A tryptophan, with its broad, flat ring, sits on a helix at this binding site, near a pair of glutamates and several tyrosines. The site belongs to a bacterial protein of the gamma-glutamylcyclotransferase family, and the binder is a 124-residue nanobody.

Target sequence: MFVYGTLRAGGANHYLLAGQTLVGSARTEPAFEFASLGAYPAMALGGRTSVIGEVYAVDAAGLAKLDWLEGHPEYYRRTPIRLDSGDDVLAYLLSPELIEGHSRIPNGDWMDVQQCEEE

Starting nanobody: EVQLVESGGGLVRAGGSLRLSCAASLRSLFSGRSIVGWFRQDPGKEREFVAAINWLDGSTSYPDSVKGRFTISKDNARNAVYLQMNNLKPEDTAVYYCAVGYTYSYRASSFRYWGQGTQVTVSS

Structures and outcomes all come from computational prediction, and none has been confirmed by experiment. Residues are numbered sequentially along each chain, not by an antibody scheme. Every mutation is in the nanobody, whose binding loops are CDR1, CDR2 and CDR3, and each design is built on and compared with the best design so far.

Arg33 in CDR1 forms a salt bridge with the target's Glu70, hydrogen-bonds to Thr6, pairs backbones with Leu69, and lies against Tyr40 and Tyr75. Would Arg33→Phe make a stronger or a weaker candidate for binding?

Result: Much weaker, the prediction suggests. No reliable bound structure emerges. Phenylalanine offers neither a charge for Glu70 nor a side-chain hydrogen bond for Thr6, which probably explains the loss.

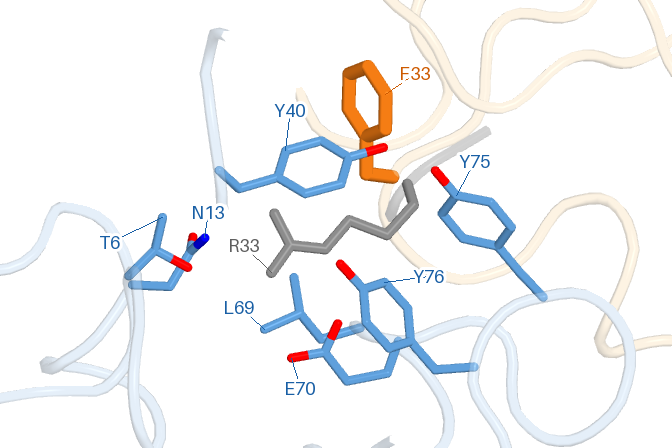
Arg33→Phe laid onto the earlier pose near target Thr6 and Glu70, with the old side chain gray, the new one orange and target residues blue. Throughout, dashed lines are the polar contacts of just the one model drawn; the text counts only contacts that most of the models share.

Next door, Gly32 makes a backbone-to-backbone hydrogen bond with the target's Trp68. Is predicted binding better after Gly32→Asn, or not?

Result: Not. It's far worse, and the complex cannot be modelled with confidence. With the backbones this close, there may be little room for a side chain.

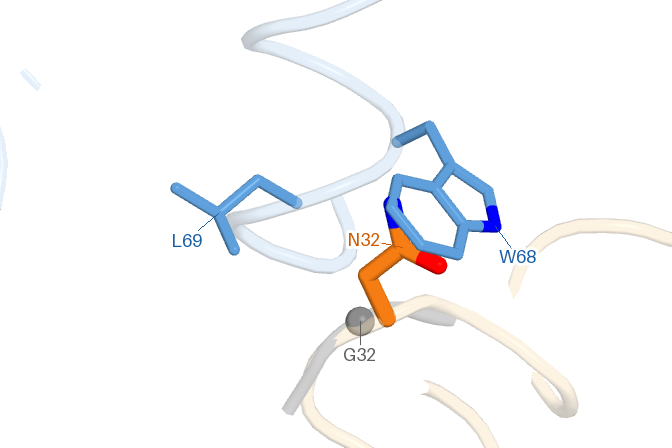
Gly32→Asn laid onto the earlier pose, beside target Trp68 and Leu69.

Thr103 in CDR3 has no steady contact with the target. Is the binder improved by Thr103→Leu?

Result: It appears so; predicted binding improves. The longer, greasier side chain reaches the target's Leu37, plausibly adding a small hydrophobic patch. Leu103 is carried forward.

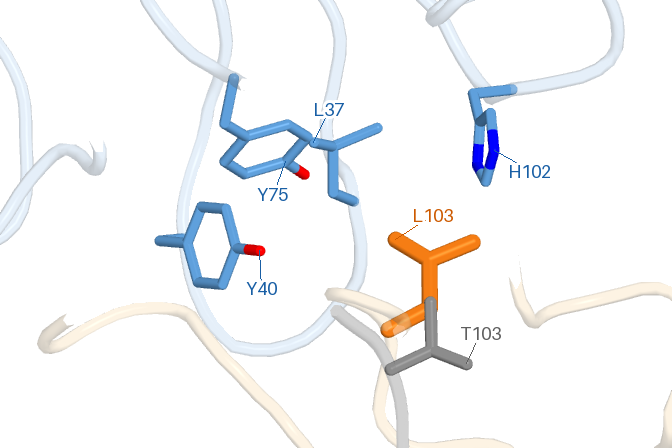
Thr103→Leu with target Leu37, Tyr40, Tyr75 and His102.

Ser28 in CDR1 hydrogen-bonds to the target's Glu74. Would Ser28→Ala be a stronger or a weaker candidate?

Result: Far weaker, by prediction, with no dependable binding arrangement. Alanine is serine without the hydroxyl, so the bond to Glu74 likely helps hold the loop in place.

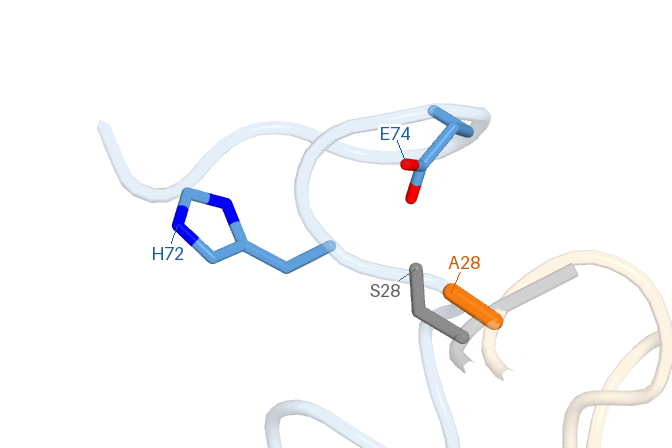
Ser28→Ala beside target His72 and Glu74.

Arg33 reaches past the target's Tyr40 and Tyr75 and engages Thr6 and Glu70. Is binding better after Arg33→Met?

Result: No, it is predicted to be much worse, and the docking is uncertain. Methionine is long and flexible like arginine but uncharged, suggesting that reach alone is not enough.

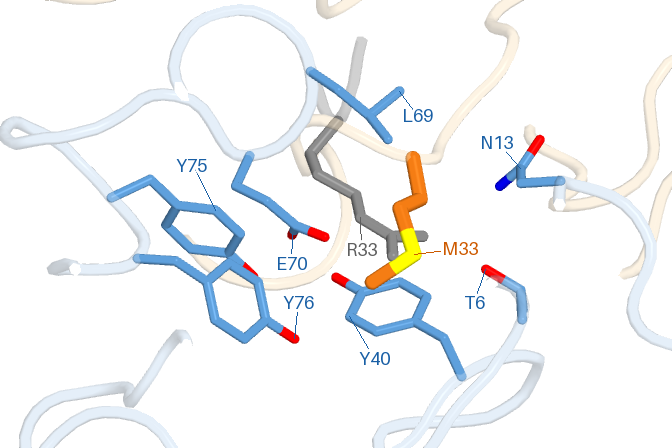
Arg33→Met among target Thr6, Tyr40, Leu69, Glu70 and Tyr75.

Tyr102 in CDR3 rests against the target's Tyr75, and its backbone hydrogen-bonds to Tyr40. Does Tyr102→Trp improve the binder?

Result: It appears not; modelled binding worsens. Tryptophan keeps both contacts and also touches Glu74, while the binder's Arg33 picks up target Tyr76. The contacts don't explain the decline, and having more of them is evidently no guarantee.

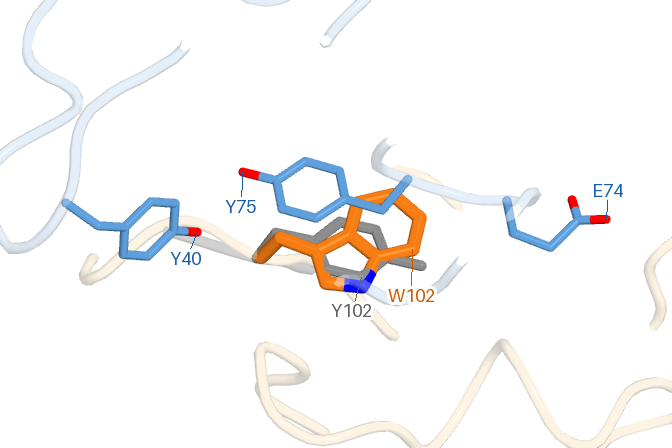
Tyr102→Trp with target Tyr40, Glu74 and Tyr75.

Tyr102→Phe takes only the hydroxyl off that ring beside the target's Tyr75. Is this a stronger or a weaker candidate?

Result: Much weaker, it is predicted. The local contacts survive, but in CDR1 Ser28 loses its bond to target Glu74 and Ser31 loses touch with Trp68. The hydroxyl may help position the neighboring loop indirectly.

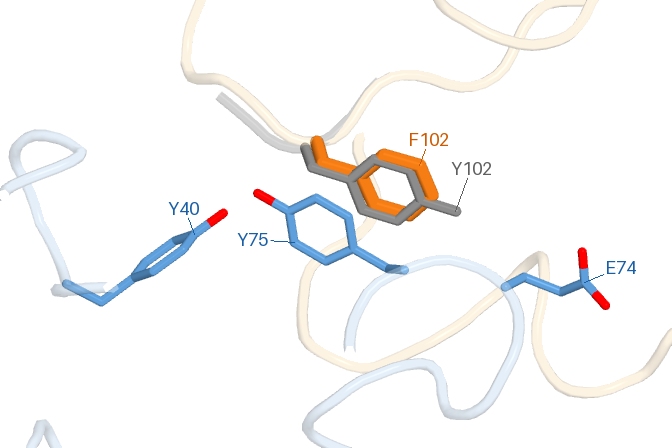
Tyr102→Phe with target Tyr40, Glu74 and Tyr75.

Gly32 pairs with the target's Trp68 backbone, while Tyr104 in CDR3 leans on Ala39. Is binding better after Gly32→Asn and Tyr104→Phe together?

Result: No, the prediction is far worse and gives no trustworthy complex. Asn32 was already enough to cause this in the starting design, so we learn little about Phe104.

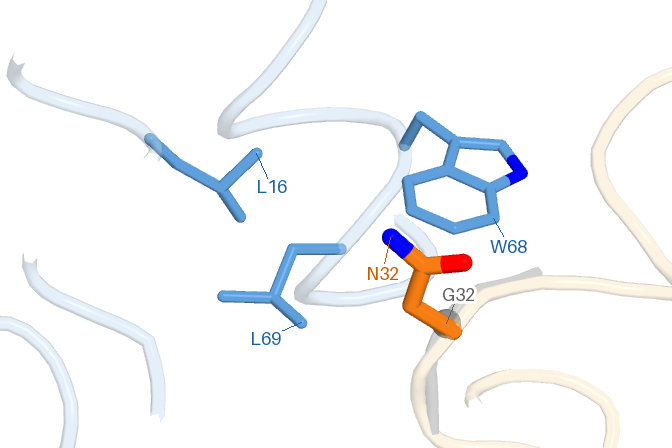
Gly32→Asn laid onto the earlier pose, near target Leu16, Trp68 and Leu69.

Ser28 offers its hydroxyl to the target's Glu74, and Ser28→Thr keeps that group while adding a methyl. Is the binder improved?

Result: It appears not; predicted binding is about the same. The Glu74 bond persists, and the binder's Phe30 gains a backbone hydrogen bond to target Trp68 without evident benefit. Serine stays for now.

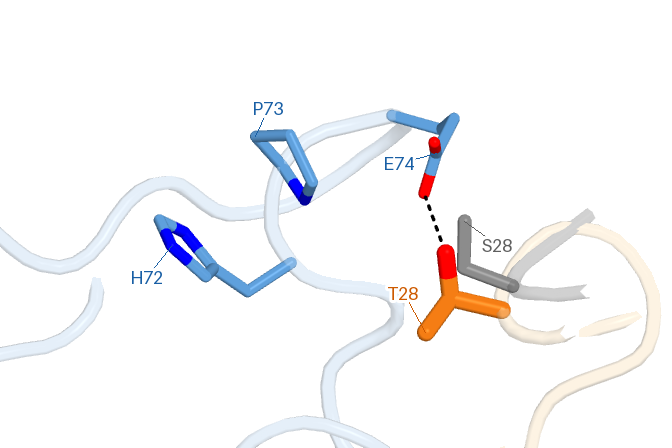
Ser28→Thr beside target His72, Pro73 and Glu74.

Ser31 in CDR1 sits against the target's Trp68, which Trp55 in CDR2 only grazes in the best design so far. Would Ser31→Gly with Trp55→Ile be stronger or weaker?

Result: Much stronger, the prediction says. Both new residues only brush Trp68, with Gly31 also skimming Leu69. The gains lie elsewhere: the binder's Ser28 now meets target Gly71 and hydrogen-bonds to the His72 backbone, and Leu29 settles against Glu74. Less bulk may let CDR1 seat more closely, though neither mutation can be credited alone. Both are carried forward.

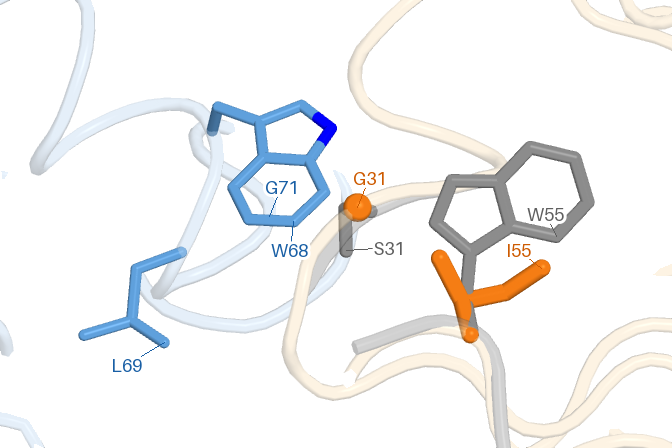
Ser31→Gly and Trp55→Ile with target Trp68, Leu69 and Gly71.

Ser28 now touches the target's Gly71 and hydrogen-bonds to both Glu74 and the His72 backbone. In this setting, is binding better after Ser28→Ala?

Result: No, it's predicted to be worse, though less severely than before. Alanine keeps the Gly71 contact but neither hydrogen bond, and the binder's Tyr113 no longer lies against Glu74. Again the hydroxyl seems to matter.

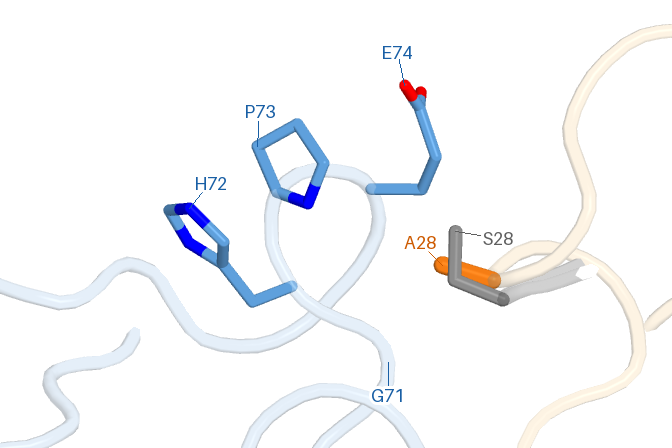
Ser28→Ala with target Gly71, His72, Pro73 and Glu74.

Gly32 still pairs backbones with the target's Trp68. Is the binder improved by Gly32→Ala, the smallest possible addition?

Result: It appears not; computed binding falls sharply. The backbone bond holds, the methyl presses on Trp68 and Leu69, and the binder's Arg33 reaches target Tyr76, but Leu56 in CDR2 loses Trp68. Even a methyl may act as a wedge here, or the loop may need a backbone shape that favors glycine.

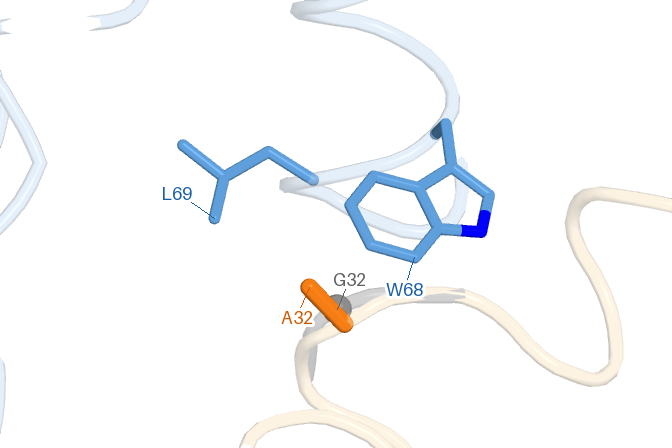
Gly32→Ala beside target Trp68 and Leu69.

In CDR3, Tyr102 contacts the target's Tyr40 and Tyr75, and Leu103 touches Leu37. Would Tyr102→Arg with Leu103→His make a stronger or a weaker candidate?

Result: Far weaker, as modelled. Arg102 keeps the old contacts and forms a salt bridge with Glu74, to which the binder's Tyr113 also gains a hydrogen bond. His103 makes only glancing contact with Leu37 and Tyr75. Meanwhile, Ser28 loses its bonds to target His72 and Glu74, and Phe30 its bond to Trp68. CDR3 may be taking Glu74 at CDR1's expense, but the two mutations' effects can't be separated.

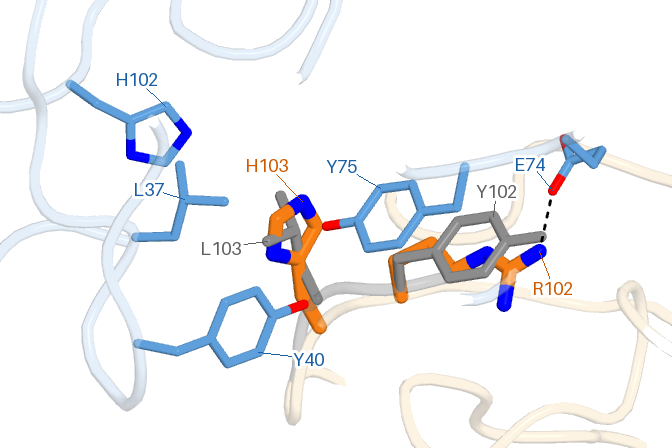
Tyr102→Arg and Leu103→His with target Leu37, Tyr40, Glu74 and Tyr75.

Arg33 retains its links to the target's Thr6, Leu69 and Glu70. With Gly31, Ile55 and Leu103 in place, is binding better after Arg33→Phe?

Result: No. It's again predicted to be far worse, with no convincing bound structure. The gains elsewhere apparently cannot make up for arginine's charge and hydrogen bonding.

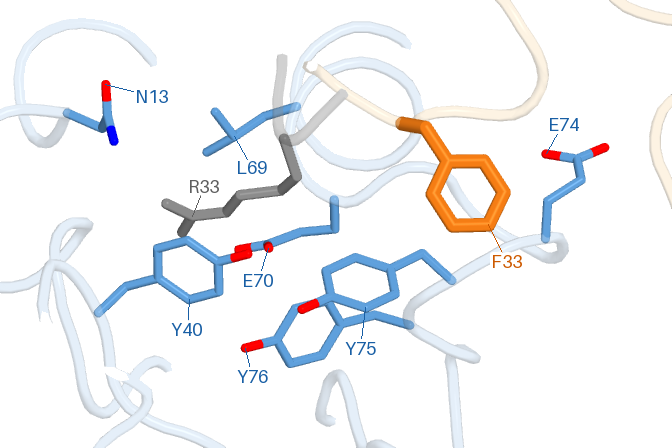
Arg33→Phe laid onto the earlier pose, among target Tyr40, Leu69, Glu70 and Tyr75.

Ser28 lies by the target's Gly71, bonded to His72 and Glu74. Does Ser28→Thr improve the binder now that positions 31 and 55 have changed?

Result: It appears so; predicted binding is better. Threonine keeps all of serine's contacts and also nestles against His72. The reseated loop may give the extra methyl a surface to rest on, so a previously neutral mutation can be worth revisiting. Thr28 is carried forward.

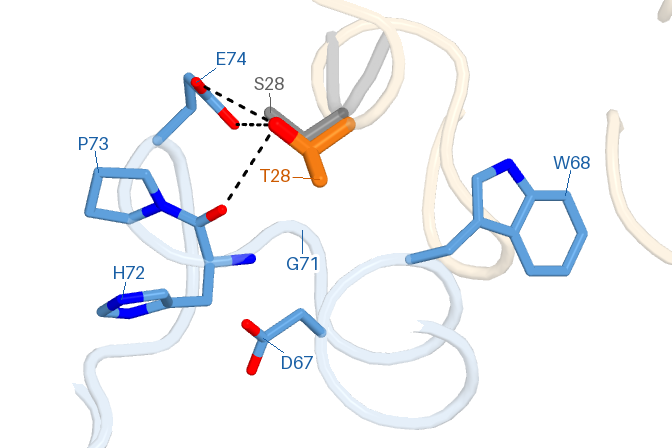
Ser28→Thr with target Trp68, Gly71, His72 and Glu74.

Gly31 only skims the target's Trp68 and Leu69. Would Gly31→Phe be a stronger or a weaker candidate?

Result: Much weaker, by prediction. The ring touches Trp68, Glu70, Gly71 and Tyr75, and the binder's Leu103 regains a contact with target Leu37 that had faded. But Thr28 loses Gly71 and its bond to His72, and Leu26 loses Glu74. The bulky ring seems to win its contacts by displacing the rest of CDR1.

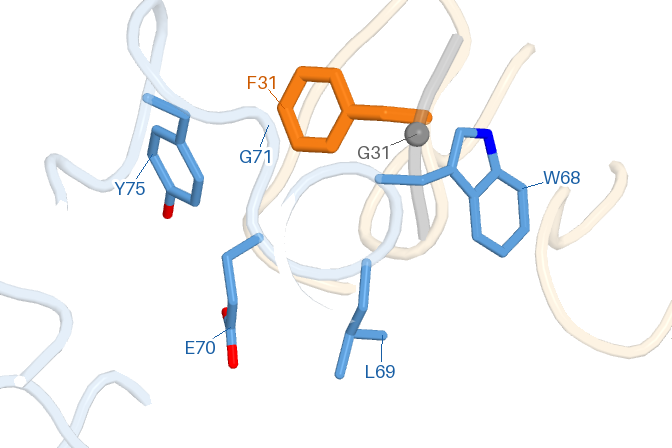
Gly31→Phe among target Trp68, Leu69, Glu70, Gly71 and Tyr75.

Arg27 in CDR1 lightly brushes the target's Trp68, and Gly32 now pairs backbones with both Trp68 and Leu69. Is binding better after Arg27→Phe and Gly32→Val?

Result: No, the prediction is far worse, and the binder's placement is unreliable. Valine is the likelier cause, given how alanine and asparagine fare at position 32, but Phe27 is never tested alone.

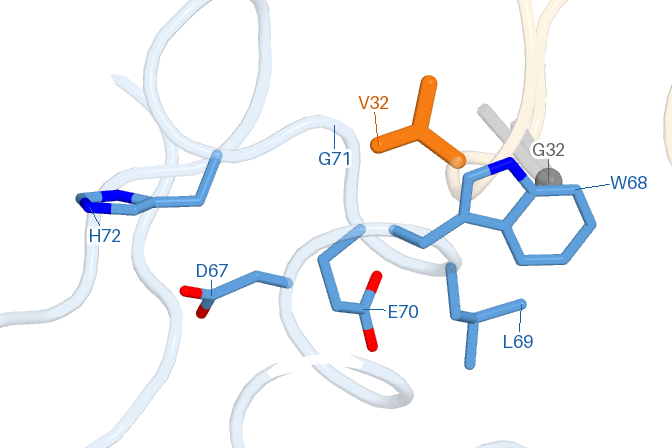
Gly32→Val laid onto the earlier pose, near target Trp68, Leu69 and Glu70.

Thr28 fits against the target's Gly71 and His72, hydrogen-bonding to His72 and Glu74. Is the binder improved by Thr28→Tyr?

Result: It appears not; expected binding drops steeply. Tyrosine lies against Asp67, Trp68 and Gly71 and makes neither hydrogen bond. The binder's Phe30 and Ile55 lose contacts with Trp68, and Gly32 loses its bond to Leu69. The hydroxyl probably has to sit on a short side chain to reach its partners.

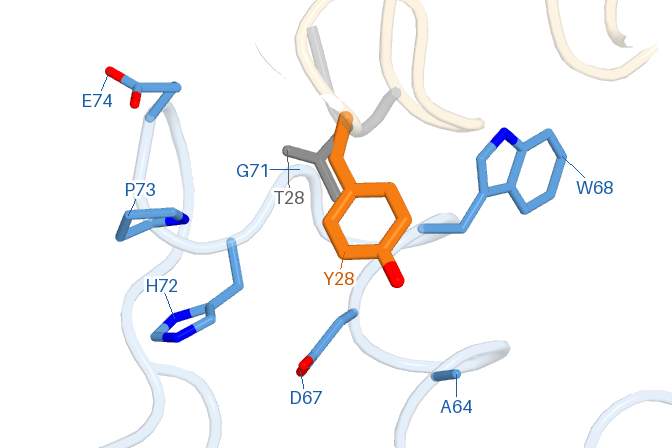
Thr28→Tyr with target Asp67, Trp68, Gly71, His72 and Glu74.

The best design overall carries Ser28→Thr, Ser31→Gly, Trp55→Ile and Thr103→Leu. It is predicted to bind far better than the starting nanobody, with a confidently modelled interface.

Final nanobody: EVQLVESGGGLVRAGGSLRLSCAASLRTLFGGRSIVGWFRQDPGKEREFVAAINILDGSTSYPDSVKGRFTISKDNARNAVYLQMNNLKPEDTAVYYCAVGYLYSYRASSFRYWGQGTQVTVSS

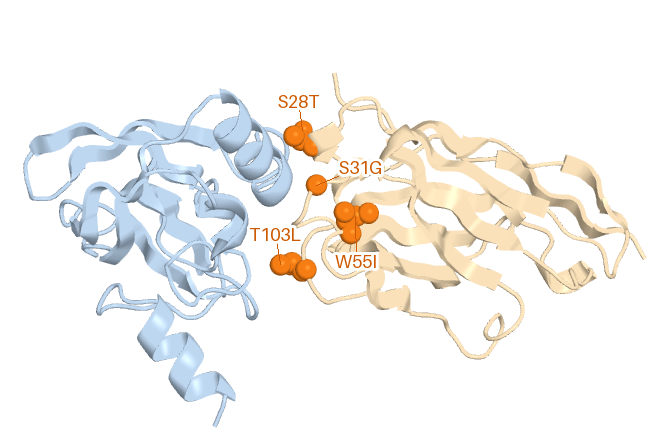
The whole final complex, with the target pale blue, the binder pale orange and the side chains that differ from the start as orange spheres.

What does this target want from a binder? Above all, the predictions favor a CDR1 that lies close along the target's stretch from Trp68 to Glu74. That means arginine at binder position 33 for Glu70 and Thr6, glycine at 32 for backbone pairing with Trp68 and Leu69, and a short hydroxyl side chain at 28, preferably threonine in the final setting, for His72 and Glu74. Glycine at 31 is favored in combination with isoleucine at 55, which joins Leu56 against the target's Trp68.

In CDR3, the predictions favor tyrosine at 102, beside the target's Tyr40 and Tyr75, and leucine at 103, although its contact with Leu37 is not steady in the final model. The binder's Tyr104, Arg112 and Tyr113 round out the interface at Ala39, Leu98 and Glu74, respectively, though none is tested alone.

The predictions argue against hydrophobic replacements at 33, side chains at 32, large rings at 28 or 31, and removing the hydroxyl at 28 or 102. New contacts, even a salt bridge, are not favored when they come at the cost of CDR1's hydrogen bonds.